The target is an NYN domain-containing protein from Eubacteriales.

Target sequence: MNTKKIVVLADIESVRVPFTSFEKALKEVSKYGDVAGCKFYGYSAKRTKDYADFIADNNYDALSSLAGKRKGKLDLRQVIDATRIAENRKIDGIFLLYGKGNIKPLISYLRNLGIEVYAGVITPDDNSAKCNQTIILEEGLLYTQVSHAAPKKAAPAPAPAARPAARPAAANDDDDIIAKLAALLGD

Starting binder: MSEFRELVRIFAEVIKEIVREVLAEGSPDEALQLLAELAEWAADHLEEFLEARRRRGEEVDESDYILARNFRRDLFEILKRRLEAEQ

Folding the sequences together gives this model.
């Protein structure tokens, strides 16, 4: 009896959950087959440190963010890796944690080859609706922040934040940047 | 529409989105370098995709080989047309 083999491709920069939530999702995926390996995208020694022991202990690949990009958009490396895995014809399922963008054509491609596609998402979306299964990722280790952030009667208490306010997105509103790229592409 | 051509569109759209995000953050030299690297990497994988199917005895259209081989060049044309279409 052949057990299905599943590969995990996880963009942990874009799907930001604690490792414990990711580990629970792996246990759910294990109901569909054996997890043969994992690859991670958007790894950061500071931000995703809680994944480090798992990655090192299993000798998995973990790629840092694409140059200069910190937004939660789709990572082309993940898309390419998924197609390579599918064309090897040795893997029966792919569990994806993916960034924002239209991945539905990739999902259809994989499913047309007979590969089961599992989505790991915090909230179901149009992409996960096309997958064979959706696995909900828990945000669960944020309860300490919720306690500090949800005092109804003492809401204005200026307790030291458990972490600094999220840095403002770099206010790089240079309107000429797109025009410069367009000029280089032949405008 | 063939599955291969759909993959070409996926790669082009993802590359476009990545390059736009890098460009929006004020790094035009990084955006152009990234475009070149991603397009080259994607072209290599598209060629390997077709070759793997051929080795399995699957039919591969000759025009798809040409598209894969020229993906890097053609991506610049696709991006140019999309930027011009945005007005």
């Amino acid at each position: 009896m052949n057990t299905k083999k599943i590969v995990v491709l996880a963009d942990i920069e874009s799907v930001r959950v604690p490792f414990t939530s990711f580990e629970k999702a792996l246990k759910e995926v294990s109901k569909y087959g054996d997890v043969a390996g994992c690859k991670f995208y958007g790894y950061s020694a500071k931000r995703t440190k809680d994944y480090a022991d798992f990655i090192a202990d299993n000798n998995y690949d973990a790629l840092s963010s694409l140059a200069g990009k910190r937004k939660g958009k789709l990572d082309l490396r993940q898309v390419i890796d998924a197609t390579r895995i599918a064309e090897n014809r040795k893997i029966d399922g792919i569990f994806l944690l993916y960034g924002k963008g239209n991945i539905k054509p990739l999902i259809s491609y994989l499913r047309n080859l007979g590969i089961e596609v599992y989505a790991g998402v915090i909230t179901p979306d149009d992409n996960s609706a096309k997958c064979n299964q959706t696995i909900i990722l828990e945000e669960g280790l944020l309860y300490t922040q919720v306690s500090h952030a949800a005092p109804k009667k003492a809401a204005p208490a200026p307790a030291p934040a458990a972490r600094p306010a999220a840095r403002p997105a770099a206010a790089n509103d240079d309107d000429d940047i797109i025009a410069k790229l367009a000029a280089l592409l032949g405008d | 529409m063939s599955e291969f051509r759909e993959l070409v569109r996926i790669f082009a759209e993802v590359i476009k989105e990545i390059v736009r995000e890098v460009l929006a953050e004020g790094s035009p030299d990084e955006a152009l370098q990234l475009l070149a690297e991603l397009a080259e990497w994607a072209a290599d994988h598209l060629e390997e995709f077709l070759e793997a199917r051929r080795r399995r005895g699957e039919e591969v259209d000759e025009s798809d080989y040409i598209l894969a081989r020229n993906f890097r060049r053609d991506l610049f044309e696709i991006l140019k047309r999309r930027l011009e279409a945005e007005q």

All structures and binding effects described here were inferred by computation, not observed.

## Mutant 1: E3→R + R9→V + D74→N

On binder helix 1, E3 grazed target Y109 and L113; R9 and helix 3's D74 had no lasting partners. The mutant ranked better and became the current lead. The binder repositioned, R3 lay against Y109 and L113, V9 brushed target L185, and N74 stayed free. Arginine's longer chain may have helped, though the mutations were not separated.

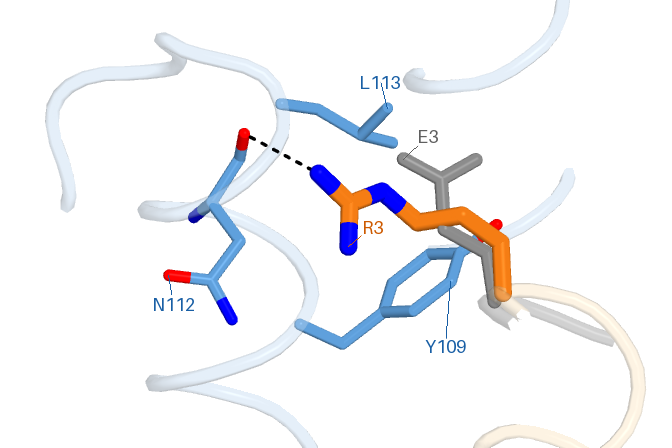
E3→R near target Y109, N112 and L113, with the old side chain gray, the new orange and target residues blue. Only one of the repeated predictions is pictured each time, with dashes for its possible hydrogen bonds; the text follows the consensus of the predictions, so the two can differ.

## Mutant 2: E25→K + E30→I

Binder E25 (helix 1) rested against target R70, which E30 (helix 2) skimmed. The mutant scored far below the current lead, with no reliable binding arrangement. Removing both acids and placing lysine beside an arginine plausibly spoiled the charge match.

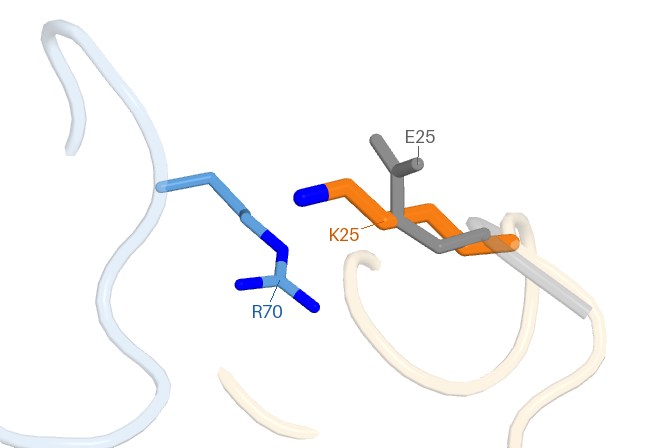
E25→K overlaid on the earlier pose, beside target R70.

## Mutant 3: I18→K + E21→D

On binder helix 1, I18 contacted target L76 and E21 contacted K73. Predicted affinity decreased. In an altered pose, K18 hydrogen-bonded to the target backbone at L66 and A67, while the shorter D21 hardly reached K73. The new bonds may not have repaid the lost hydrophobic contact.

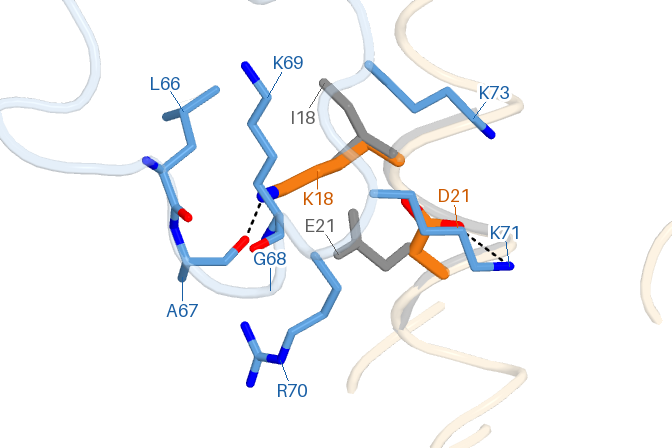
I18→K + E21→D near target L66, A67 and K73.

## Mutant 4: E25→G

This mutation removed the binder side chain lying against target R70. The mutant came out behind in the prediction. G25 kept only marginal contact and the binder moved, suggesting that R70 favors an acidic partner; glycine may also have loosened the helix.

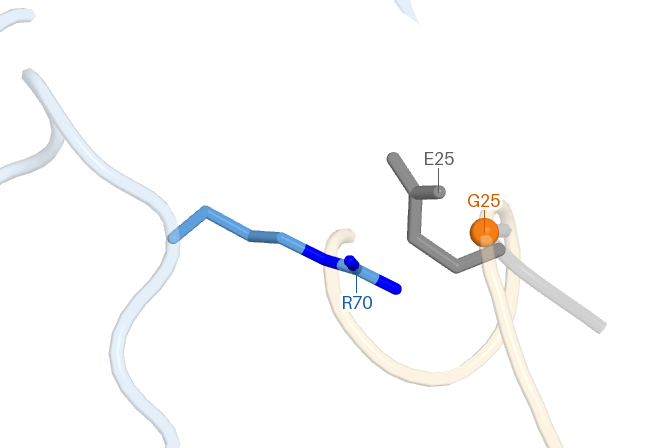
E25→G beside target R70.

## Mutant 5: F11→I + E17→H

On binder helix 1, F11 covered target V79, I80 and T83, while E17 touched G101 and hydrogen-bonded to the N102 backbone. The mutant ranked far worse, and its placement was uncertain. Losing the broad aromatic ring, the backbone bond or both could have been responsible.

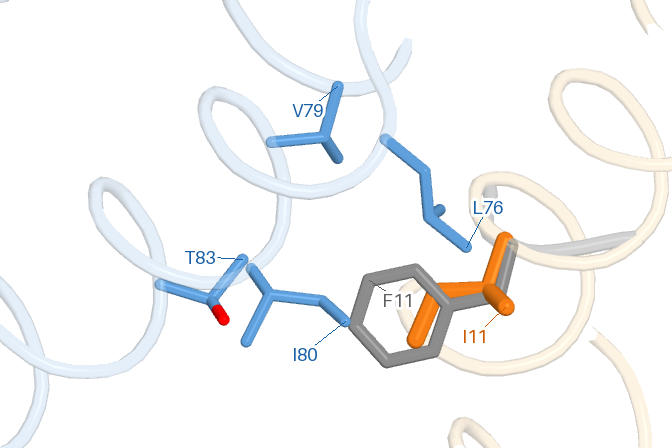
F11→I overlaid on the earlier pose, near target L76, V79, I80 and T83.

## Mutant 6: R3→I + E25→Y + L67→F

Binder R3 lay on target Y109 and L113, E25 met R70, and helix 3's L67 brushed L184. The modelled interface deteriorated. In a changed pose, I3 retained only Y109, Y25 met R70 without a complementary charge, and F67 reached target I177 and L181. Losses on helix 1 may have outweighed that gain.

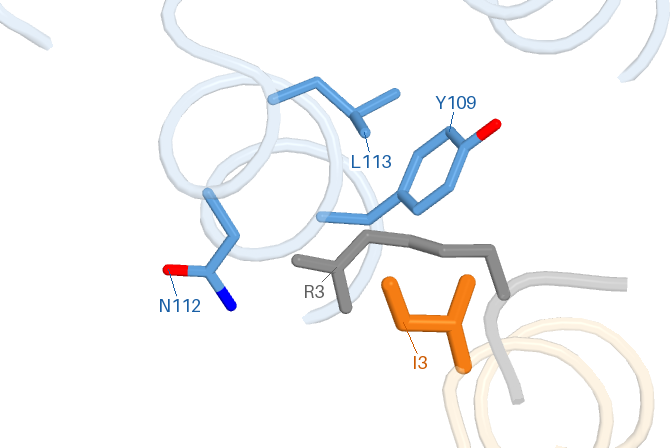
R3→I near target Y109, N112 and L113.

## Mutant 7: R3→Q

Here only binder R3, spanning target Y109 and L113, was replaced. The mutant scored below the current lead. Like isoleucine, glutamine kept Y109 but missed L113, suggesting that arginine's reach mattered.

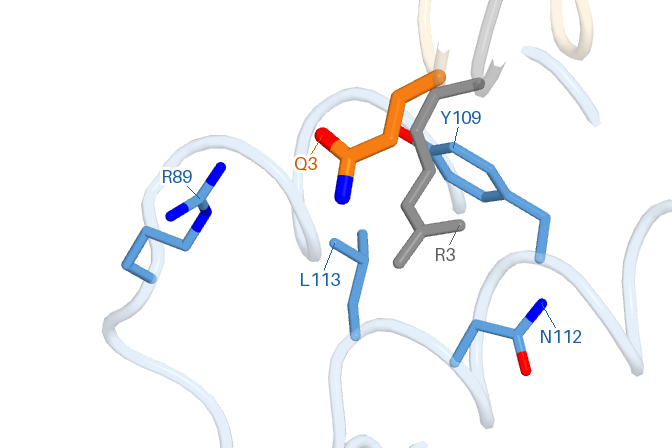
R3→Q near target R89, Y109 and L113.

## Mutant 8: E17→Q

Binder E17 sat against target G101 and bonded to the N102 backbone. Predicted affinity increased, making this the current lead. Q17 preserved both interactions and fitted more closely against N102. A neutral amide probably costs less to shield from water than a carboxylate of similar size.

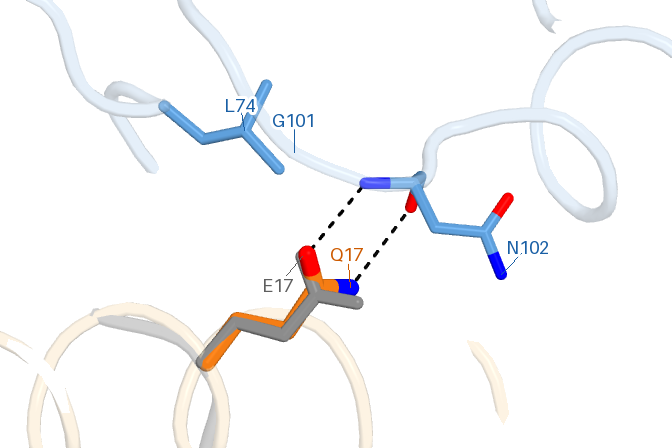
E17→Q near target L74, G101 and N102.

## Mutant 9: Q17→R

Binder Q17 nestled against the target's G101–N102 loop, hydrogen-bonding to its backbone. With arginine, the mutant fell far behind in the prediction and could not be placed dependably. The longer, positive side chain presumably fitted this loop poorly.

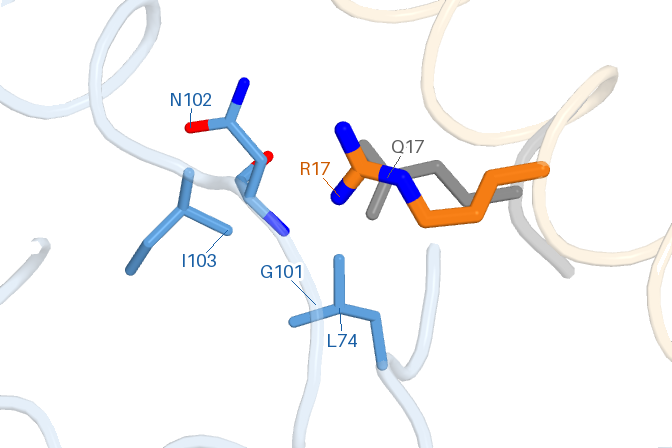
Q17→R overlaid on the earlier pose, near target L74, G101 and N102.

## Mutant 10: H45→Q

On binder helix 2, H45 contacted target I80 and R84 and hydrogen-bonded to T83 and R84. The mutant ranked about level, and H45 was retained. Q45 kept I80 and the R84 bond. As the binder moved, its R53 paired with target E87 while its E48 lost R84, changes that may have cancelled out.

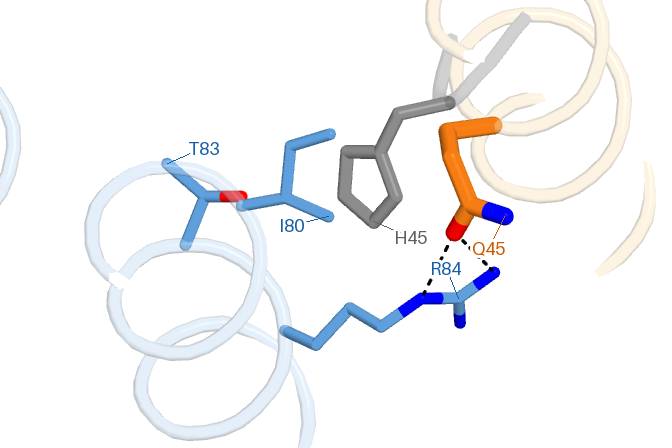
H45→Q near target I80, T83 and R84.

## Mutant 11: H45→Y

Binder H45, facing target I80, T83 and R84, was exchanged for a larger ring. The modelled interface improved, and this became the current lead. Y45 covered those residues and hydrogen-bonded to the R84 backbone, while binder R3 replaced R56 in a salt bridge with target E87. Broader aromatic coverage of the target helix likely helped.

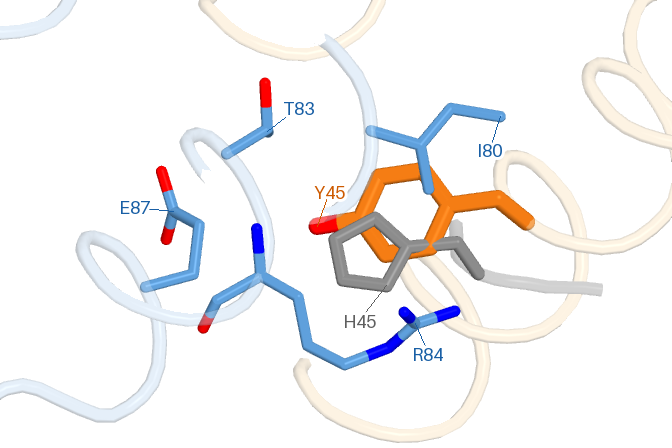
H45→Y near target I80, T83, R84 and E87.

## Mutant 12: R5→E

R5, on binder helix 1, had no persistent target contact. The mutant scored far below the current lead. E5 formed a salt bridge with target K180 and touched L184, while binder Y45 traded close packing with target T83 for a hydrogen bond. These contacts did not explain so large a drop.

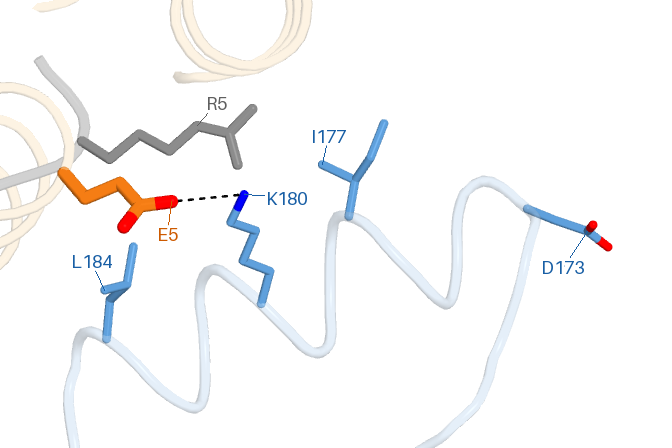
R5→E near target I177, K180 and L184.

## Mutant 13: A52→F

A52, on binder helix 2, did not consistently reach the target. Predicted affinity decreased sharply. F52 only skimmed target E87 and N88, polar partners probably ill suited to a hydrophobic ring, though the size of the loss remained unexplained.

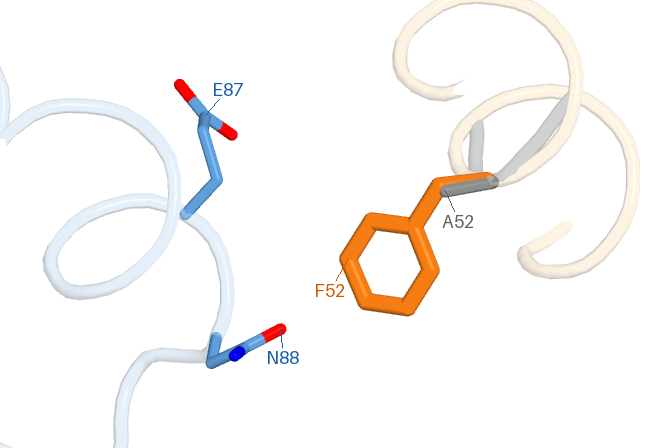
A52→F near target E87 and N88.

## Mutant 14: Q17→M + R56→L

Binder Q17 bonded to the target's N102 backbone, and helix 2's R56 sat near the similarly positive target R89. The mutant ranked far worse. In a displaced pose, M17 touched target L74 and G101 without that bond, and L56 found no partner. The missing bond was a plausible cause, but R56→L could have contributed.

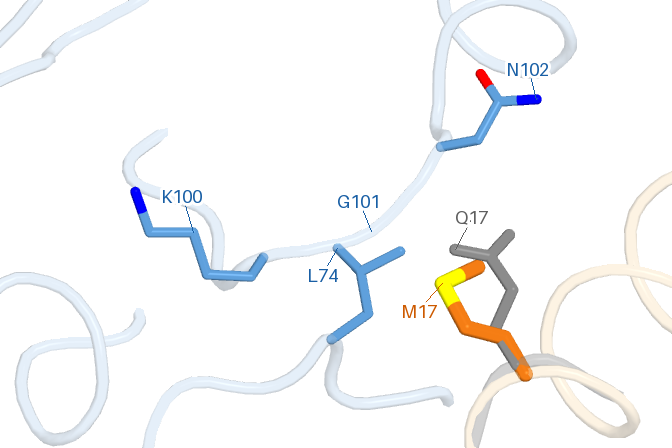
Q17→M near target L74, G101 and N102.

## Mutant 15: E40→R + R82→E

Binder E40 (helix 2) had no regular partner, and R82 (helix 3) hydrogen-bonded to the target's G186 backbone. The mutant came out ahead in the prediction and became the current lead. R40 lightly touched target D174, and E82 was free. The binder resettled, bringing its L23 against target L185 and its L32 against L181 and A182. This hydrophobic packing may explain the gain, which neither mutation could claim alone.

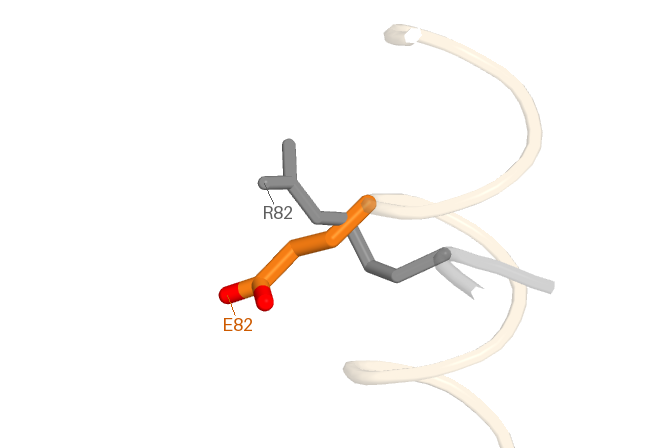
R82→E, with no target residue near enough to draw.

## Mutant 16: I66→E + I78→V

Neither I66 nor I78, on binder helix 3, held a target contact. Predicted affinity was essentially unchanged, and the mutations were not kept. Both replacements stayed off the interface. The binder slid, its L23 exchanging target L185 for I177, apparently an even trade.

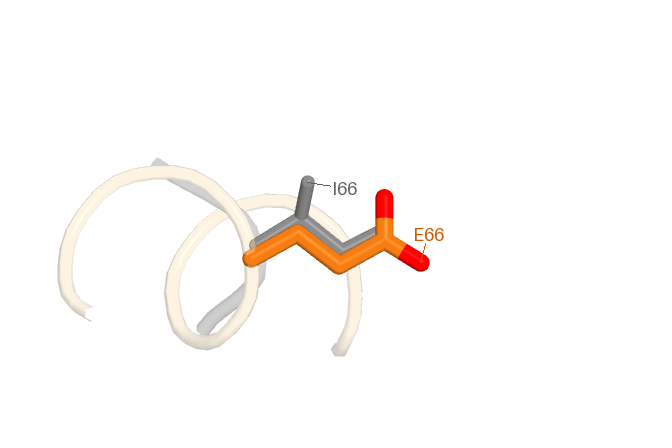
I66→E, with no target residue near enough to draw.

## Final design and target preferences

Mutant 15 was the best overall, carrying E3→R + R9→V + E17→Q + E40→R + H45→Y + D74→N + R82→E. It ranked far better than the start, with a confidently predicted interface.

Final binder: MSRFRELVVIFAEVIKQIVREVLAEGSPDEALQLLAELARWAADYLEEFLEARRRRGEEVDESDYILARNFRRNLFEILKRELEAEQ

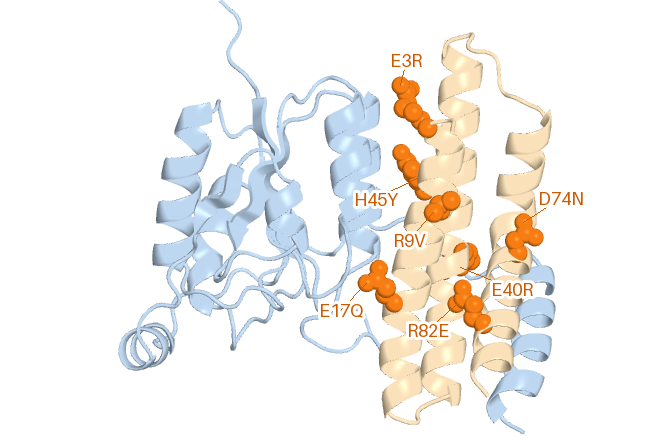
The final complex, with the target pale blue, the binder pale orange and side chains differing from the start as orange spheres.

The predictions favored a hydrophobic face on binder helix 1 (L7, I10, F11, V14, I15, I18) against target L76, V79, I80, T83, P105, L106 and Y109. Binder L23, L32, L35 and F76 covered the target's C-terminal helix around I177, L181 and L185, although these positions were never mutated.

Single mutations supported a long arginine at binder position 3 for target Y109 and L113, a neutral glutamine at 17 for the N102 backbone, and tyrosine at 45 for I80, T83 and R84. Opposite charges lined the edges: binder E21 met target K73, E25 and E30 met R70, E48 met R84, and R72 and R73 met D174 and D173.

The predictions disfavored shortening binder R3, removing the acid at 25, arginine at 17, glutamate at 5 and phenylalanine at 52. Replacing F11 or I18 also fared poorly, though only alongside other mutations. A new salt bridge or hydrogen bond was not by itself enough to raise predicted affinity.